The target is TnpB, an IS66 family insertion sequence accessory protein from Sutterella, or possibly one domain of it: MKLDFGDRRITIVLAPVDMRYGYAALSRFAQERLFIDPDGGGDVVVFVGKHRKTAKVIWSDVCGGWLLYRRLHQQKFARFMAKLESQTVLNFTADEVISFLDGKSKTG

The starting binder is a nanobody, numbered sequentially along its chain: QVQLVESGGGLVQPGGRLRLSCAASGFTSSINFMQWYRQSPGTERELVAAIQVGSGRGDYGDSVKGRFTISRDNAKTTVYLEMNSLKPEDTATYYCSALTEDGEYWGRGTQVTVSS

Predicted structure:
Amino acid sequence: MKLDFGDRRITIVLAPVDMRYGYAALSRFAQERLFIDPDGGGDVVVFVGKHRKTAKVIWSDVCGGWLLYRRLHQQKFARFMAKLESQTVLNFTADEVISFLDGKSKTG
Amino acid sequence: QVQLVESGGGLVQPGGRLRLSCAASGFTSSINFMQWYRQSPGTERELVAAIQVGSGRGDYGDSVKGRFTISRDNAKTTVYLEMNSLKPEDTATYYCSALTEDGEYWGRGTQVTVSS
């Protein structure tokens, strides 16, 4: 399967969120804590589980909301980190997020 | 040892401006987002603005859009809130928060008072 998020902006949430949440609860978190509305169609929000074995991705199109659930069998999702002398900075393109969801890692 | 320290609050007349700072120190995990909340006596704490630390993307509540700007200094993990065209309704204690891989952290707050 090939995902295409178009021109949507990508947000990755690493903070602890209850990964049992469905679309509505995840969307509410994004709206209330980040001022990002996945129903607006311009944003993709990625939630990574605490153990990095699961991820949930929410976005919408003209027909409705999408929730993608990805669980890796044996591997973990790579950590979203760039190594710097100062505080670690997270910055991903849409292609990098799609690659990450396919079990590939971002090299920093 | 983890700390968030707000500064830059004060008394200002309506139409004035202030710049708040939030300095983060002691963090060993990645800071995902930094946020400004505010609270007036007798009200619930209200999210004002949030910044995605990695990209620098800021997002805002409707009541402050066009007047407030959130920004960051990646090298020092300091986040700023530039507040322009201040109104009496902006009077509140402003709190900085950080969303990290390990959870959520809060500062002690800085007072902003907008009064004639």

The site includes the target's strand from Arg9 to Val13, the loop that follows, and a helix end around Arg33 and Leu34. Every structure and outcome here is a computed prediction, with no lab measurement behind it.

The first variant puts tyrosine in place of Glu104, a CDR3 residue that forms a salt bridge with the target's Arg33. With this mutation, the binder is predicted to bind far worse. No reliable pose emerges, perhaps because neutral tyrosine cannot replace the charge pairing.

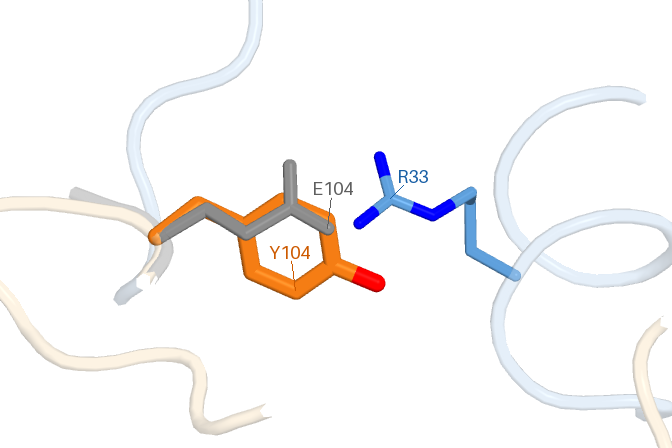
Tyrosine at 104 overlaid on the earlier pose near target Arg33, with the old side chain gray, the new one orange and the target blue. Throughout, dashed lines are the polar contacts of just the one model drawn; some don't hold up in repeat predictions, and the text doesn't count them.

Next comes proline in place of CDR1's Asn32, which hydrogen-bonds to the backbone of target Ile12 and Leu14. It seems from the model that this variant binds less strongly. Proline has no hydrogen bond donor and keeps no steady contact, although the binder's Leu99 now meets target Phe29.

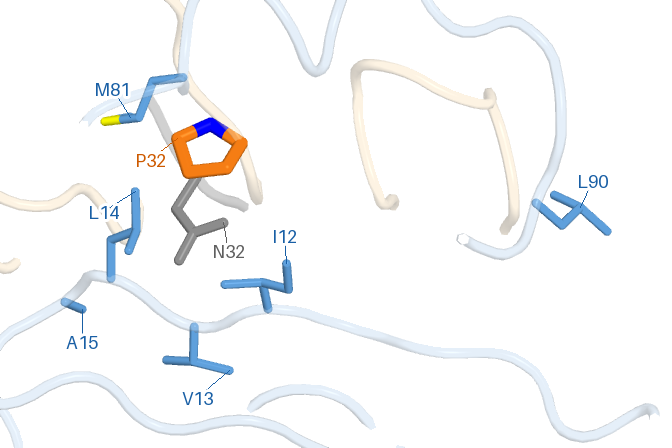
Proline at 32, with target Ile12, Leu14 and Ala15.

Isoleucine in place of Asp59 changes a CDR2 residue resting against target Phe35. Predicted binding is probably much weaker. A greasy side chain might seem suited to phenylalanine, but the pose becomes uncertain, and the contacts don't say why.

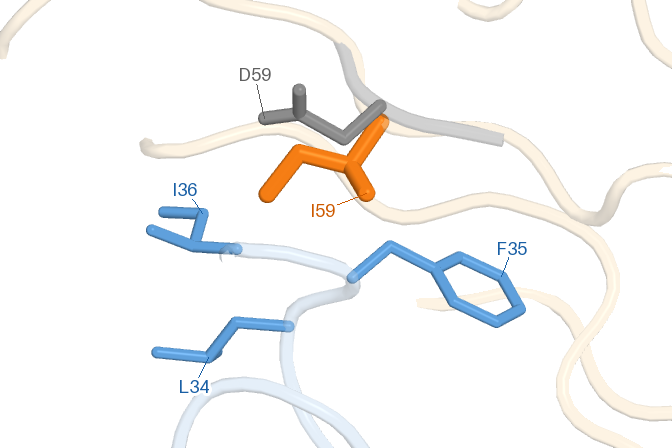
Isoleucine at 59 overlaid on the earlier pose, with target Leu34, Phe35 and Ile36.

Serine in place of Gly103 adds a side chain where CDR3 grazes target Pro16. The binder is then expected to bind far worse. The model finds no convincing placement; the loop may need glycine's flexibility or small size.

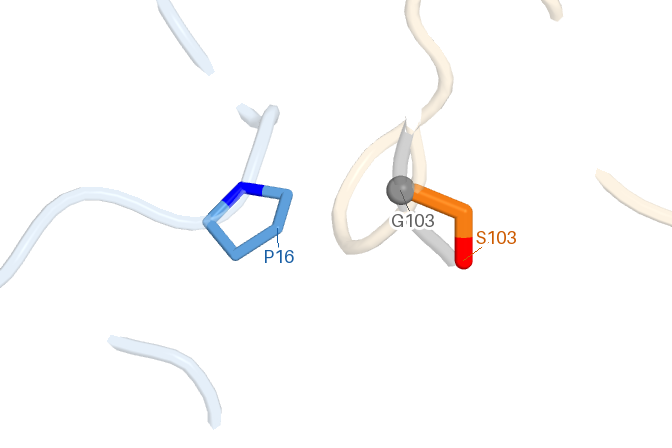
Serine at 103 overlaid on the earlier pose near target Pro16.

In CDR1, valine goes in place of Ser30, which only brushes target Met81. This variant appears to bind more strongly in the prediction and becomes the working design. Valine lightly touches target Leu14, Leu84 and Leu90, a nonpolar patch that likely suits it better than a hydroxyl.

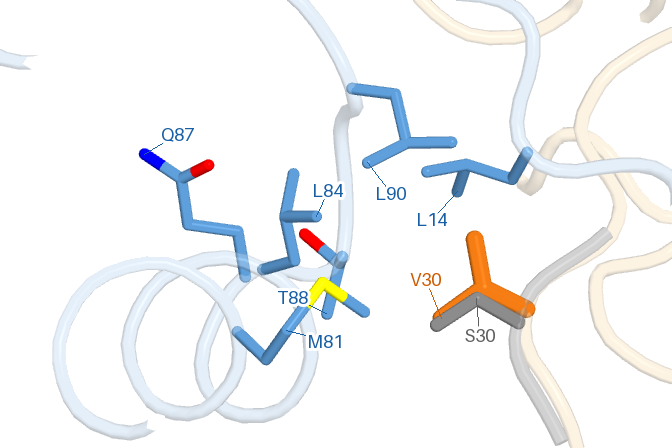
Valine at 30, with target Leu14, Met81, Leu84 and Leu90.

Tyrosine in place of Glu104, the partner of target Arg33, now returns alongside Val30. Modelled binding is probably far weaker. Again there is no trustworthy pose, which strengthens the case for the salt bridge.

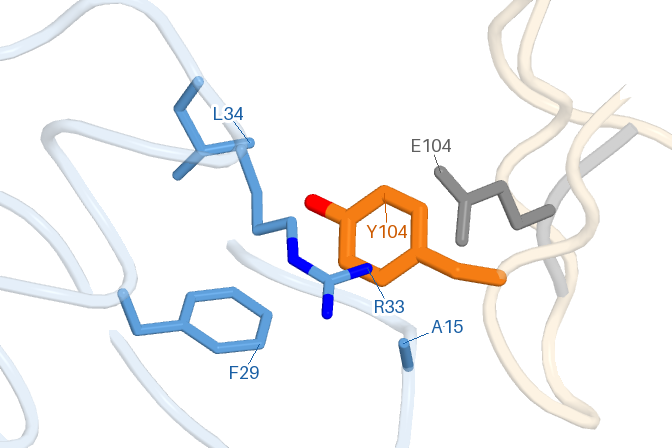
Tyrosine at 104, with target Ala15, Phe29, Arg33 and Leu34.

Arginine in place of the binder's Phe33 removes a CDR1 ring lying against target Thr11, Val13 and Leu34. With arginine there, the binder is predicted to bind much worse. The complex cannot be placed with confidence, plausibly because a charge fits poorly on this largely hydrophobic surface.

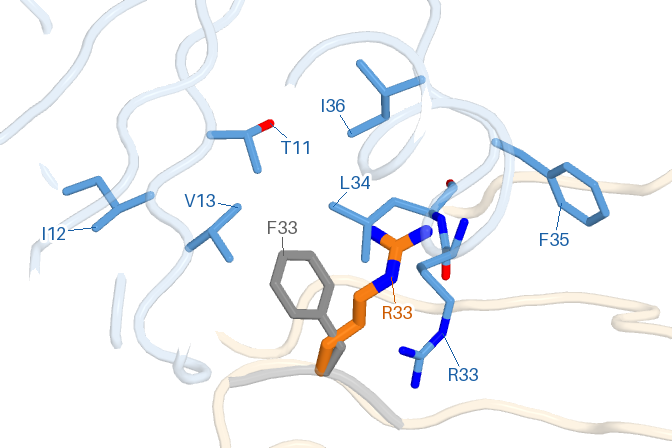
Arginine at 33 overlaid on the earlier pose, with target Thr11, Val13 and Leu34.

Serine in place of Ala50 adds a hydroxyl in CDR2, in slight contact with target Arg33 and Leu34. The model suggests that this variant binds more strongly, so it is carried forward. Serine merely skims Leu34, while the binder's Asn32 gains a hydrogen bond to the backbone of target Ala15. Any benefit may be indirect.

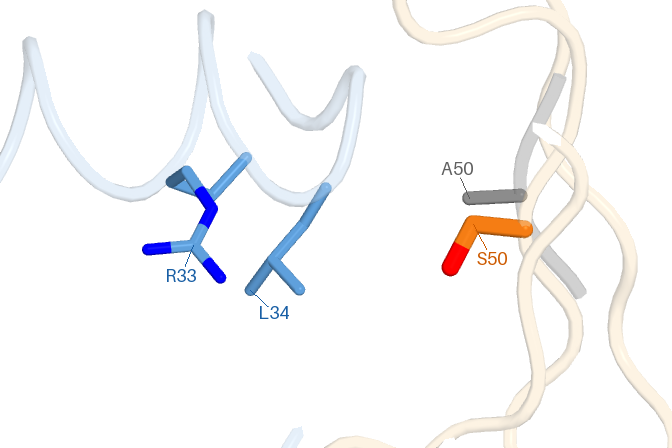
Serine at 50, with target Arg33 and Leu34.

Serine in place of Phe33 shrinks the binder's side chain over target Thr11, Val13 and Leu34. The variant probably binds far worse, by the model's account. Only a faint touch on Leu34 survives, and the binder's Asn32 and Gln35 lose hydrogen bonds to the target backbone. The ring seems to support its neighbors too.

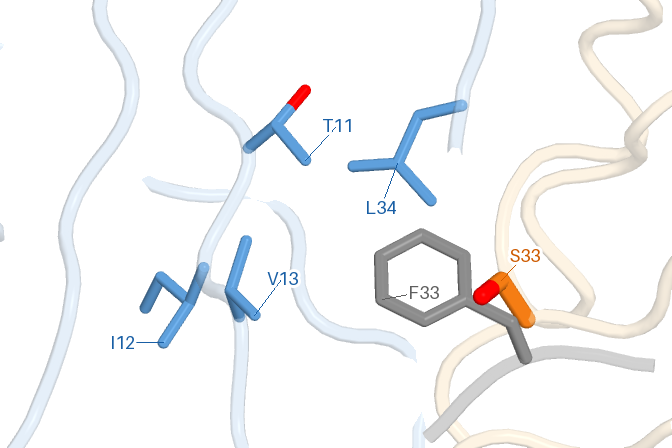
Serine at 33, with target Thr11, Val13 and Leu34.

Asparagine in place of Glu101 removes a CDR3 charge that pairs with target Arg79, on a side chain also touching Leu14. With this mutation, the binder is predicted to bind better, making it the working design. Asn101 keeps Leu14 and hydrogen-bonds to target Glu85, which glutamate would tend to repel. The binder's Val30 settles against target Glu85, Gln87 and Leu90. These gains apparently outweigh losing the salt bridge and Asn32's bond to target Ala15.

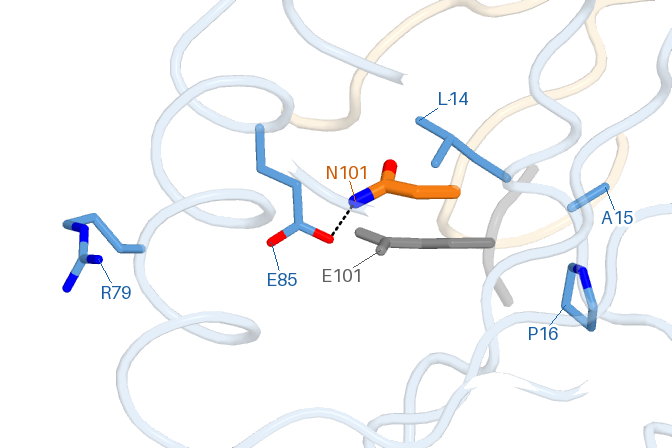
Asparagine at 101, with target Leu14, Arg79 and Glu85.

Tryptophan in place of Asn32 brings a large ring to where the binder bonds with the backbone of target Ile12 and Leu14. It seems that this variant's predicted binding is far weaker. No dependable pose results. As with proline, the likely problem is losing a compact amide that fits the backbone.

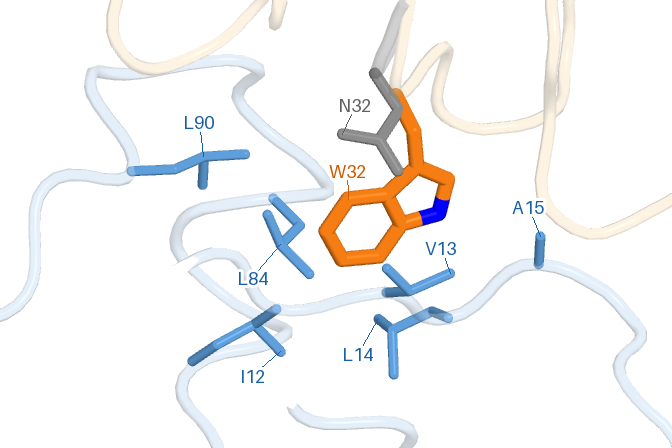
Tryptophan at 32, with target Ile12, Leu14 and Leu90.

Alanine in place of Ser50 restores the binder's original residue at a glancing contact with target Leu34. Computed binding is probably much worse. Alanine sits more snugly on Leu34, yet the binder's Val30 loses target Gln87 and Leu90, and its Ile31 loses a backbone hydrogen bond to target Thr88. Serine may help position the whole binder, though the local contacts don't show how.

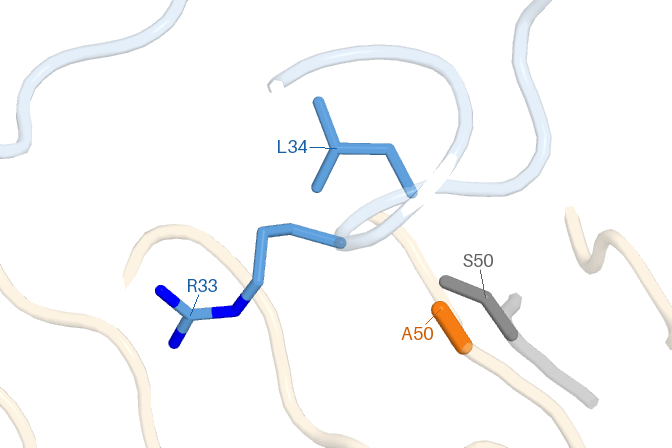
Alanine at 50, with target Arg33 and Leu34.

Asparagine in place of Asp102 neutralizes a CDR3 residue with no stable target contact. The binder is expected to bind about the same. Asparagine finds no partner either, so the charge seems to matter little, and the working design keeps aspartate.

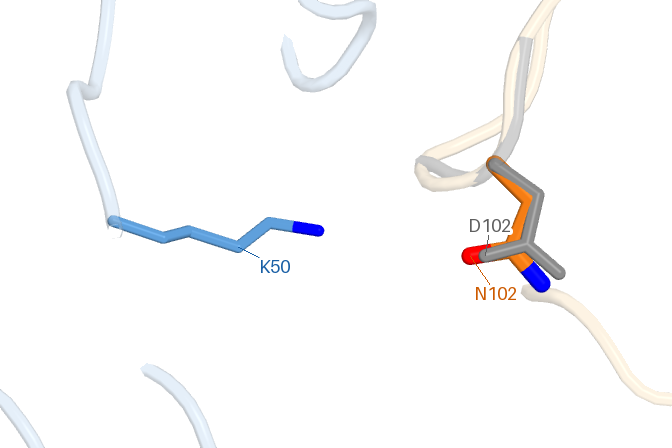
Asparagine at 102, with target Lys50.

Alanine in place of Ile31 trims a CDR1 residue whose backbone hydrogen-bonds to that of target Thr88 and Leu90. This variant appears to bind far less strongly in the model. Those bonds vanish, and the binder's Val53 and Lys76 lose target Val89. Although alanine has the same backbone groups, isoleucine's branched side chain may hold them in the right shape.

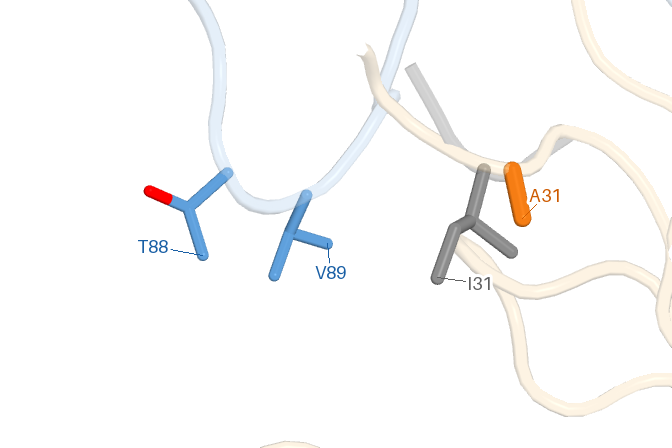
Alanine at 31, with target Thr88 and Val89.

Methionine in place of Val30 lengthens a binder side chain now nestled among target Leu14, Glu85, Gln87, Val89 and Leu90. Predicted binding is probably worse. Methionine reaches Leu84 but gives up Gln87 and Val89, while the binder's hydrogen bonds from Ile31 to target Leu90 and from Asn101 to target Glu85 disappear. The extra length may push this loop away.

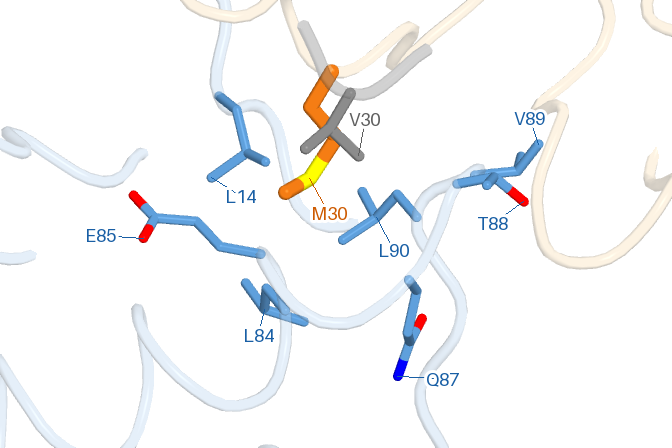
Methionine at 30, with target Leu14, Leu84, Glu85, Gln87, Val89 and Leu90.

Histidine in place of the binder's Phe33 offers a different ring to target Thr11, Val13 and Leu34. With histidine there, the binder is predicted to bind far worse. It retains only Leu34, and the binder's Val30 loses target Gln87. Taken with arginine and serine, this suggests the position needs both bulk and hydrophobicity.

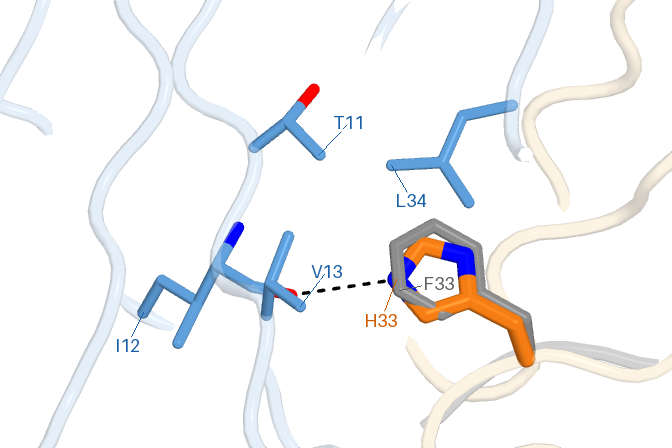
Histidine at 33, with target Thr11, Val13 and Leu34.

Leucine in place of Gln52 changes a CDR2 residue that lies against target Thr11 and hydrogen-bonds to it. The model suggests that this variant binds much less strongly. Leucine cannot make that bond and hardly reaches Thr11. The binder's Arg57 takes over the bond but leaves target Ile36, and its Asp59 pairs with target Arg9. Meanwhile CDR1 loses contacts with target Gln87 and Leu90, so the rearrangement seems to cost more than it gains.

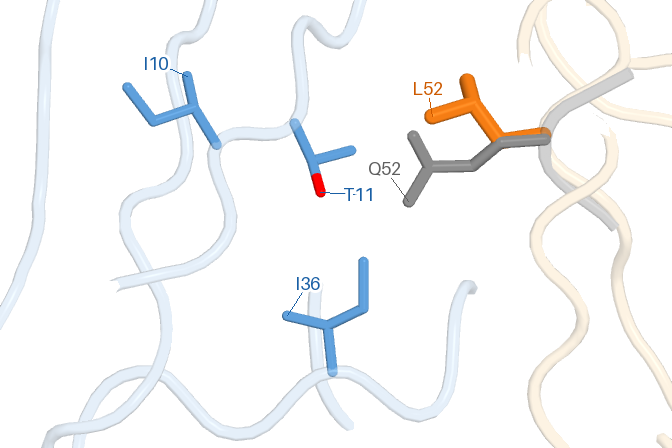
Leucine at 52, with target Ile10, Thr11 and Ile36.

The best design carries Val30, Ser50 and Asn101. It has a confidently modelled interface and is predicted to bind far better than the start: QVQLVESGGGLVQPGGRLRLSCAASGFTSVINFMQWYRQSPGTERELVASIQVGSGRGDYGDSVKGRFTISRDNAKTTVYLEMNSLKPEDTATYYCSALTNDGEYWGRGTQVTVSS

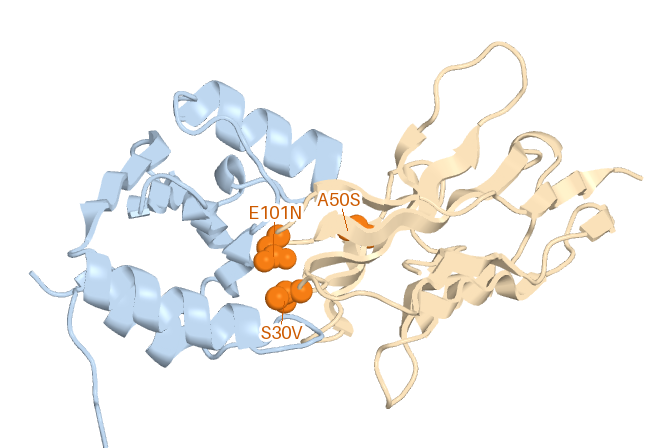
The final complex, with the target pale blue, the binder pale orange and the mutated side chains as orange spheres.

The predictions favor a binder anchored by CDR1. They call for a compact hydrophobic side chain at 30, against target Leu14 and Leu90, and isoleucine at 31, where the backbone pairs with target Thr88 and Leu90. Position 32 suits a small amide that bonds to the backbone of target Ile12 and Leu14, and position 33 a nonpolar aromatic ring over target Thr11, Val13 and Leu34.

Around that core, they favor the binder's Gln52 for target Thr11, neutral Asn101 for target Glu85 and acidic Glu104 for target Arg33. The binder's Ser50, Asp59 and Gly103 are also preferred, for less clear reasons, while position 102 tolerates losing its charge. They argue against polar replacements at 33, extra length at 30, trimming 31, and trading the polar side chains at 32, 52, 59 or 104 for greasier ones.